Side-chain swaps in a minibinder against a PTS EIIA domain

The target, a PTS EIIA type-1 domain-containing protein from Faecalibaculum: MSWFRKKKKETGEVRAVVGGTYVEQEKLPDPVFSQGMMGPAFGIDPTSGNVTAPFDGTVSMMFPTGHALGLTRSDGLELLVHIGVDTVNLNGEGFQAQVKEGQPVKQGDLLVKFDPALVRSRNLSPVVICAFTSELRSCSSCVHGEQVRAGGVLFEASATE

The starting binder, an 86-residue miniprotein: MKFLEKFLDFIEELRKFIEEKIKSENKRKKLYEALEKLVEEAKKDPKEFKKKLRRKFKERYMVILPGEEGIQAYELFKKFKEELKQ

Predicted complex (target, then binder):
């Protein structure tokens, strides 16, 4: 008999997809996201280009250019990950998808490698934007300060009760 | 049926929007491809597609249109959604 209690993984956690500086919705450099048209949103101004899964789920959409993907969690929560602003115009330059549409992923799995320096060199923002595209039943922030680490808990969010 | 007819009319409105407003050849090409996928999915299973309409539009189309063109496209989508309510 094991004396060690397995640490319960919170199924409602939404973790940072990259490390960097947290950007609140109203300050996102794209009015579609900053005005909430895609749903509640936030960003991370990244320190590296390794974009990782914020929770266990399925890649419900993967854009061929690698700049955007959708994730669906088992409770029905859907998260759009949009890497940079207007980065579809790079036609995949500087982006390498690590997963395919339909693929199951675990929190921390690498989804996309991209080059933030390349994005900046093209006068585009490399901010990684996350938008809750499904209806939220509850969402509470765990963000403290401006700096976030990859895989750090940002939110507790539920799509259903 | 009636949903699919209205949806296809909306798609034609978006094609017109793309021709008139989107200057980038690359973006236009990607937007047309997105519309084709949306039409394919809507024809395959209209009831299921209707249930996911907002989600599908955002994921397939809106990710291509940042900025002011994105705002304009979203306003067209809102108008279409309102027409569906009768």
């Amino acid at each position: 008999m094991s004396w060690f209690r397995k640490k319960k993984k919170e199924t409602g956690e939404v973790r940072a997809v990259v490390g960097g500086t947290y950007v609140e919705q109203e300050k996102l450099p794209d009015p579609v996201f900053s005005q909430g048209m895609m749903g509640p949103a936030f960003g991370i101004d990244p320190t590296s280009g390794n974009v990782t899964a914020p929770f266990d789920g399925t890649v419900s959409m993967m854009f061929p250019t690698g700049h955007a993907l959708g994730l669906t969690r088992s409770d029905g929560l859907e998260l759009l990950v949009h890497i940079g602003v207007d980065t579809v115009n790079l036609n995949g330059e500087g982006f390498q998808a690590q997963v395919k549409e339909g693929q199951p992923v675990k929190q921390g799995d690498l989804l996309v490698k991209f080059d933030p320096a390349l994005v900046r060199s093209r006068n585009l923002s490399p901010v990684v934007i996350c938008a809750f595209t499904s209806e939220l039943r509850s969402c509470s922030s765990c963000v403290h300060g401006e700096q976030v680490r990859a895989g750090g808990v940002l939110f507790e969010a539920s799509a259903t009760e | 049926m009636k949903f699919l007819e209205k949806f296809l009319d909306f798609i034609e409105e978006l094609r017109k929007f793309i021709e008139e407003k989107i200057k980038s050849e690359n973006k236009r090409k990607k937007l047309y491809e997105a519309l084709e996928k949306l039409v394919e999915e809507a024809k395959k299973d209209p009831k299921e597609f209707k249930k996911k309409l907002r989600r599908k539009f955002k994921e397939r189309y809106m990710v291509i249109l940042p900025g002011e063109e994105g705002i304009q496209a979203y306003e067209l989508f809102k108008k279409f959604k309102e027409e569906l309510k009768q």

The target site has a hydrophobic center (Met61, Phe63, Ala68, Leu80) beside His67 and His82. Around it lie Pro31, Val32, Met37 and Met38, the acids Asp30, Glu78 and Asp86, and a short helix carrying Val88 and Asn89, followed by Asn91. All structures and outcomes here are model predictions, untested by experiment. Each trial alters the working design, the best so far, which is initially the starting binder.

1. Binder Glu59 rests on target Met61, near the like charge of target Glu78, while binder Glu68 makes no steady contact. What does E59Q/E68D do? Predicted binding is reduced, and the pair is dropped. The model cannot place the variant reliably, so contacts offer no explanation.

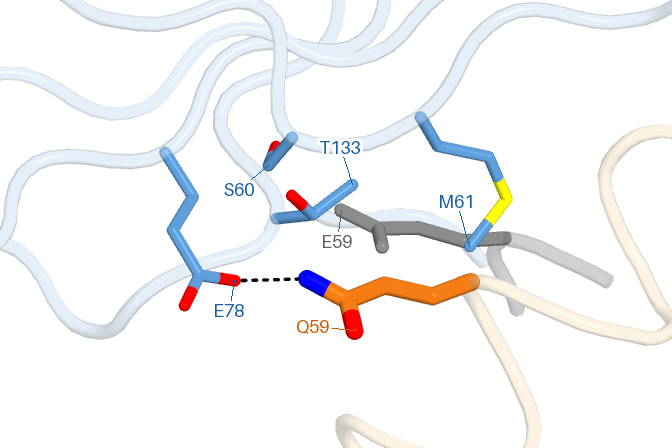
E59Q near target Ser60, Met61 and Glu78, with the old side chain gray, the new one orange and target residues blue. These views use one predicted model apiece and draw its polar contacts as dashes; the text follows the consensus of the predictions, so the two can differ.

2. Binder Lys30 lies against target Val88 and hydrogen-bonds to Asn91, and the binder's loop residue Pro66 grazes target Asp30 and Asp86. How does K30Y/P66W fare? It ranks far higher and becomes the working design. Tyr30 retains both partners and adds target Phe63 and Thr65, while Trp66 covers target Asp30, Val85 and Asp86. Both rings probably bury more surface, though their contributions cannot be separated.

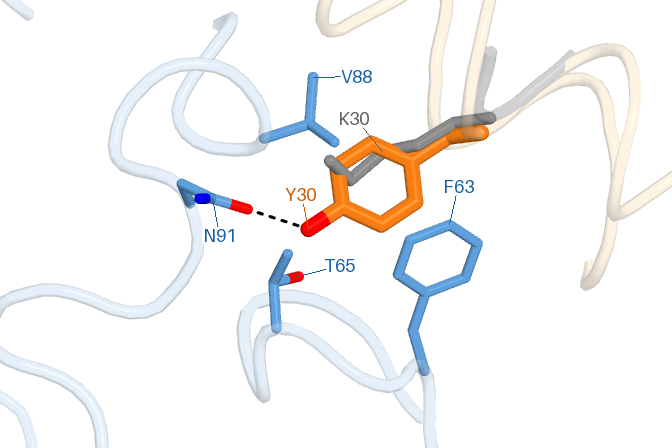
K30Y with target Phe63, Thr65, Val88 and Asn91.

3. Binder Tyr30 now combines packing with a hydrogen bond to target Asn91, and binder Leu65 has no steady partner. What follows from Y30F/L65G? The pair is predicted to be strongly deleterious and is discarded. Phe30 still packs but lacks the bond, and binder Val63 loses its backbone bond to target His67. The missing hydroxyl may matter, or glycine may loosen the loop.

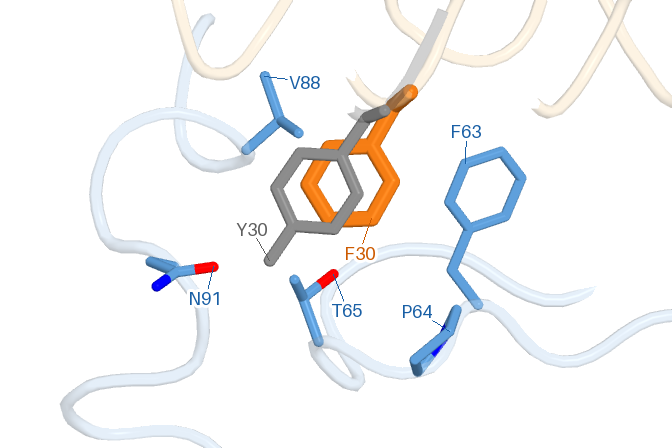
Y30F with target Phe63, Pro64, Thr65, Val88 and Asn91.

4. Binder Tyr30 sits on target Phe63, Thr65 and Val88, and binder Met62 on target Met38. What about Y30E/M62Y? It scores far below the working design, which stays. No reliable bound arrangement emerges. A carboxylate may suit this largely nonpolar patch poorly, or tyrosine may crowd position 62.

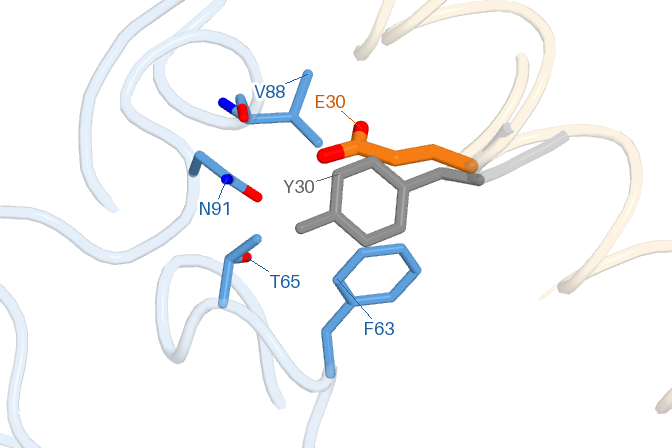
Y30E, overlaid on the working design's pose, with target Phe63, Thr65, Val88 and Asn91.

5. Binder Tyr74 leans on target Met37, and binder Leu65 has no lasting contact. How does L65I/Y74F compare? Predicted binding is improved, and both swaps are kept. Phe74 stays on Met37, and Ile65 still has no partner. Elsewhere, binder Lys27 reaches target Asn89, and binder Arg55 hydrogen-bonds to target Thr72 and the Leu71 backbone. The benefit may come from a subtle reseating of the binder.

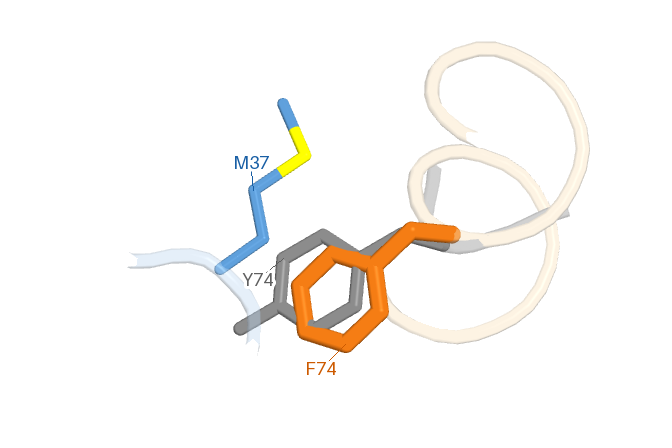
Y74F beside target Met37.

6. Binder Val63 nestles among target Phe63, Ala68, Leu80 and His82, its backbone bonded to His67 and His82. Binder Ile71 covers target Pro31 and Met37. What is the effect of V63T/I71G? It ranks lower and is set aside. Thr63 keeps the backbone bonds but leaves target Phe63, Gly71 hardly reaches the target, and binder Arg55 loses hydrogen bonds. Glycine removes packing and tends to destabilize helices, making it a plausible cause.

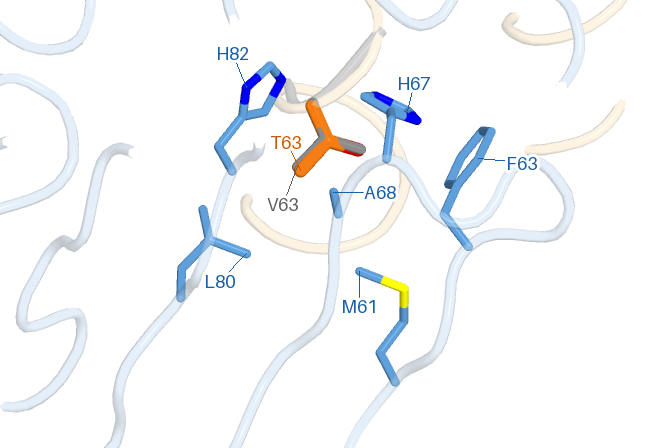
V63T with target Phe63, His67, Ala68, Leu80 and His82.

7. Binder Tyr30 and Val63 approach target Phe63 from different helices. What happens with Y30D/V63A? The pair is predicted to impair binding severely and is not kept. Binder Asp30 only brushes target Val88. Ala63 holds on to target Phe63 and the His82 bond but loses its other partners. Losing the tyrosine's packing and hydrogen bond probably hurts, though alanine may contribute.

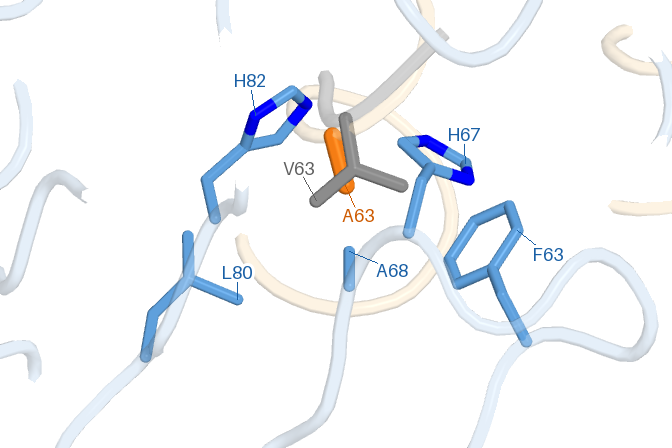
V63A with target Phe63, His67, Ala68, Leu80 and His82.

8. Binder Asn26 skims target Asn89 and Asn91, while binder Trp66 lies over target Asp30, Val85 and Asp86. Where does N26Y/W66S rank? It scores above the working design and replaces it. Tyr26 packs against both asparagines, and Ser66 hydrogen-bonds to Asp86. A small hydroxyl may suit this acidic edge better than a bulky ring, but either swap could supply the gain.

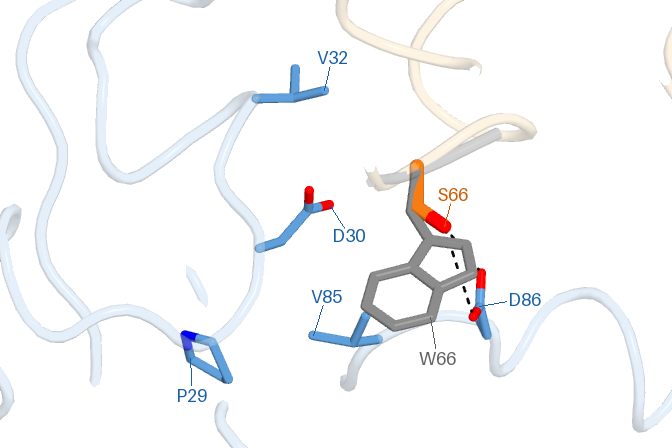
W66S with target Asp30, Val85 and Asp86.

9. Binder Lys27 forms a salt bridge with target Asp86 and lies along Val88 and Asn89, whereas binder Lys50 has no steady contact. What does K27Q/K50E bring? Predicted binding is sharply reduced, so the working design stands. The model finds no dependable pose. Both swaps make the binder more negative, which may be unfavorable near the target's acids, but this trial cannot separate them.

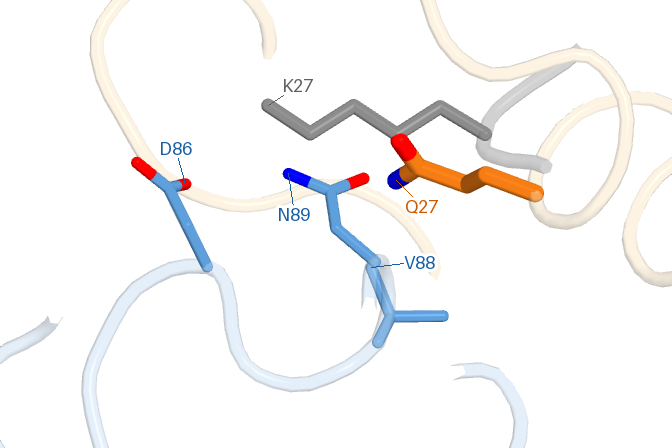
K27Q with target Asp86, Val88 and Asn89.

10. Binder Ala34 makes no steady contact, unlike Lys27 with its bridge to target Asp86. How does K27Q/A34V fare? It is predicted to be neutral and is not adopted. Gln27 keeps only target Asn89, and Val34 just reaches target Phe63. The salt bridge seems dispensable, unless valine compensates.

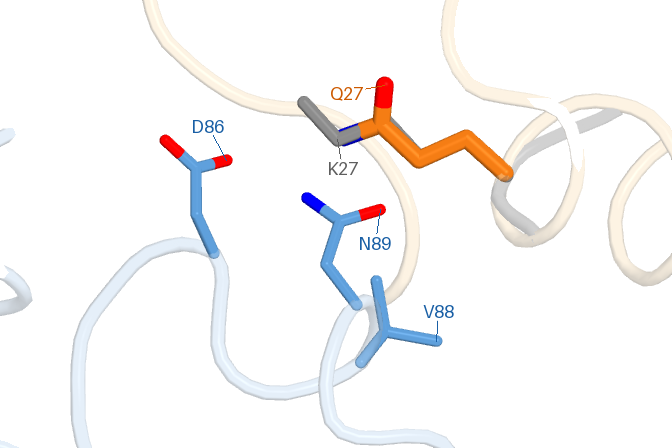
K27Q beside target Asp86, Val88 and Asn89.

11. Binder Lys43 has no regular target partner, while Lys27 pairs with target Asp86. What comes of K27Q/K43E? Predicted binding is essentially unchanged, and neither swap is kept. Gln27 again rests on target Asn89, and Glu43 stays clear of the interface. The charge change matches trial 9, so that loss probably reflects K50E specifically, alone or together with K27Q.

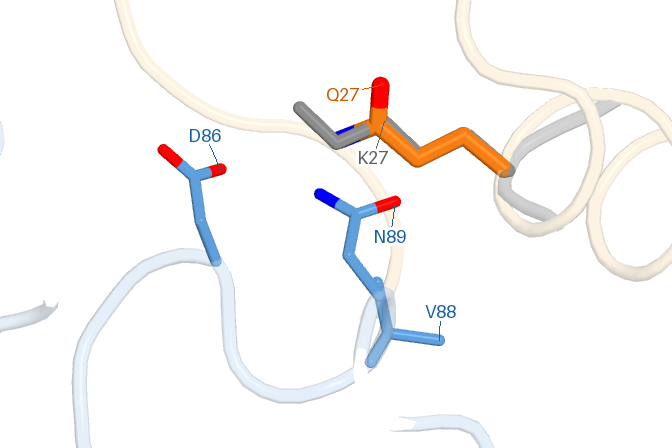
K27Q and target residues Asp86, Val88 and Asn89.

12. Binder Ser24 hydrogen-bonds to target Asn89, and binder Glu59 bonds to target Ser60 while lying on Met61. What does S24M/E59S do? It is predicted to be deleterious and is dropped. Met24 touches Asn89 without bonding, Ser59 scarcely reaches Met61, and binder Lys27 slips off target Val88 and Asn89. The lost hydrogen bonds and packing are a likely cost.

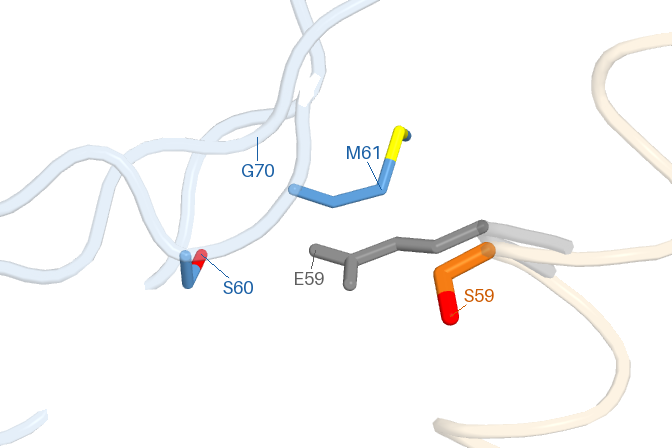
E59S with target Ser60, Met61 and Gly70.

13. Binder Arg60 lightly touches target Met61, Phe63 and Glu101, and binder Gly70 grazes target Val32. How does R60Y/G70F compare? It ranks far lower, leaving the working design in place. Tyr60 finds no steady partner. Phe70 packs against target Val32 and Met37, but binder Val63 loses target Leu80 and its backbone bond to His82. The added ring may wedge the binder away from the center.

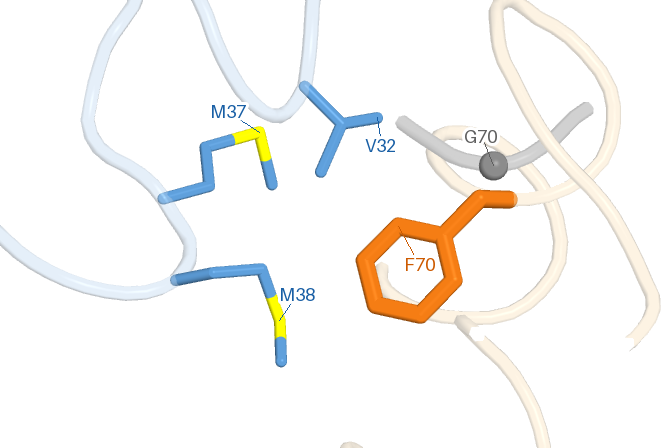
G70F with target Val32, Met37 and Met38.

14. Binder Arg55 forms a salt bridge with target Glu78 and hydrogen-bonds to Ser60, Thr72 and the Leu71 backbone. Binder Arg60 makes only glancing contacts. What follows from R55K/R60L? Predicted binding is greatly reduced, and the pair is discarded. The variant's placement is too uncertain to read. Lysine keeps the charge but probably cannot reproduce arginine's spread of hydrogen bonds, although R60L may share responsibility.

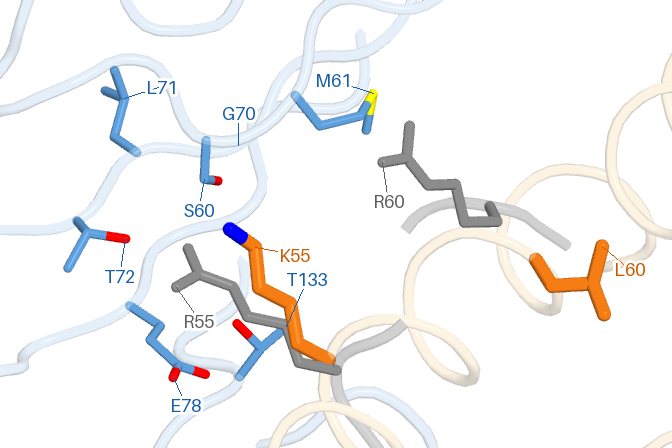
R55K/R60L, overlaid on the working design's pose, with target Ser60, Leu71, Thr72 and Glu78.

15. Binder Lys78 has no steady contact, and binder Lys27 bridges to target Asp86. What about K27Q/K78Q? The variant ranks about level and is not carried forward. Gln27 packs against target Asn89, and Gln78 remains unengaged. Again, the salt bridge appears to add little.

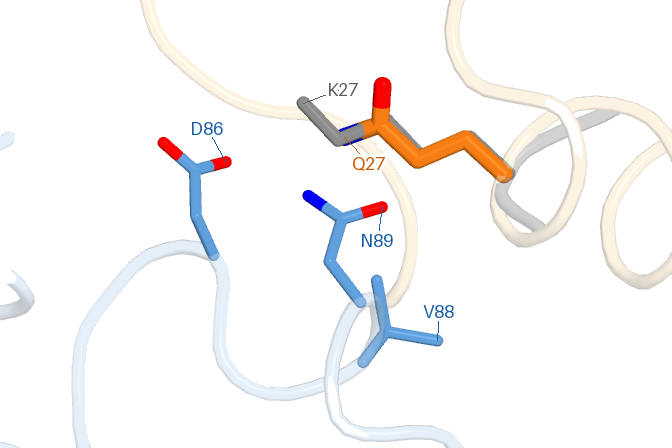
K27Q near target Asp86, Val88 and Asn89.

16. Neither Ile22 nor Tyr61 of the binder steadily touches the target. What is the effect of I22V/Y61F? It is predicted to be neutral, and the working design stays. Val22 and Phe61 make no steady contacts either, and such conservative swaps probably preserve the fold.

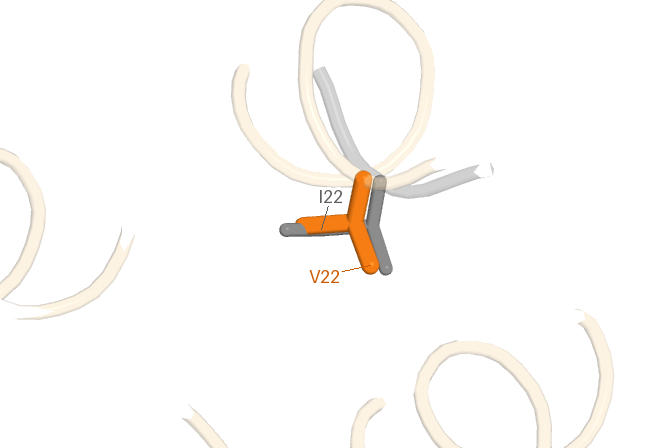
I22V, with no target residue near enough to draw.

17. Binder Tyr26 covers target Asn89 and Asn91, while binder Arg60 skims target Met61, Phe63 and Glu101. How does Y26N/R60Y fare? Predicted binding is about the same, and the swaps are not kept. Asn26 hydrogen-bonds to both asparagines and the target's Val88 backbone, and Tyr60 rests on target Met61. Bonding may substitute for packing at position 26. With R60Y tolerated here, G70F becomes the likelier cause in trial 13.

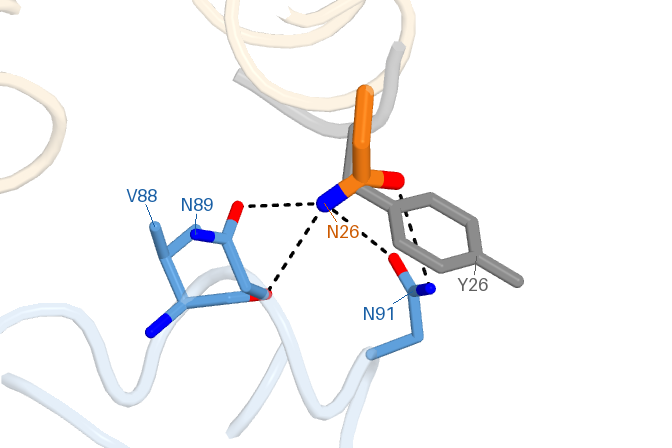
Y26N with target Val88, Asn89 and Asn91.

18. Binder Tyr26 lies on target Asn89 and Asn91, and binder Val63 fills the center while bonding to target His67 and His82. Where does Y26F/V63S rank? It scores roughly level and is not adopted. Phe26 packs as tyrosine does. Ser63 gives up the side-chain packing yet keeps both backbone bonds. Those bonds may matter more than valine's bulk, which points toward I71G and Y30D in trials 6 and 7.

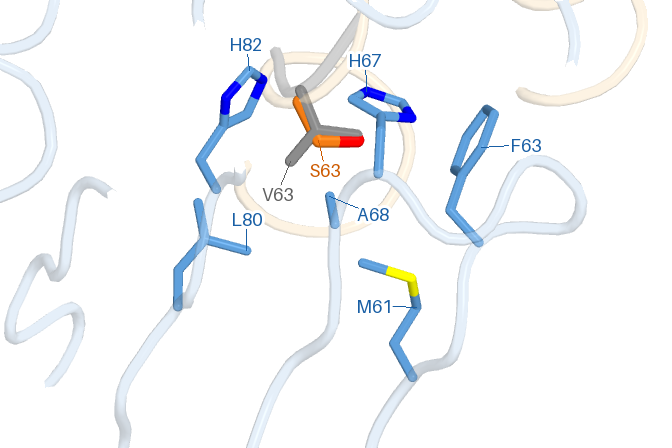
V63S with target Phe63, His67, Ala68, Leu80 and His82.

The best design comes from trial 8, carries N26Y/K30Y/L65I/P66S/Y74F and ranks far above the start: MKFLEKFLDFIEELRKFIEEKIKSEYKRKYLYEALEKLVEEAKKDPKEFKKKLRRKFKERYMVIISGEEGIQAFELFKKFKEELKQ

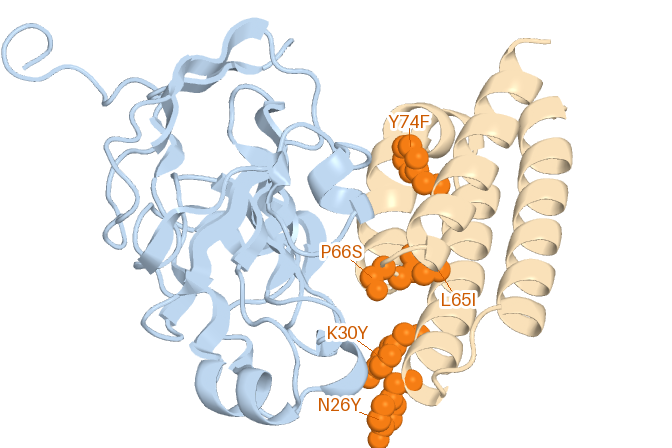
The final complex, with the target pale blue, the binder pale orange and side chains that differ from the start as orange spheres.

Because the swaps come in pairs, the lessons for single positions are inferences. The predictions favor tyrosine at binder position 30, packing against target Phe63, Thr65 and Val88 and bonding to Asn91. They favor a backbone at position 63 that bonds to target His67 and His82, with valine or serine as the side chain. Binder Arg55 suits the polar cluster around target Glu78, Glu59 suits target Ser60 and Met61, and serines at 24 and 66 suit target Asn89 and Asp86. Hydrophobic side chains at binder positions 62, 71 and 74 cover target Pro31, Val32, Met37 and Met38.

Binder position 26 appears to accept an aromatic ring or asparagine, and 27 lysine or glutamine. The predictions discourage acids at binder positions 30 and 50, phenylalanine at 30 or 70, glycine at 65 or 71, and replacing Arg55 or Glu59.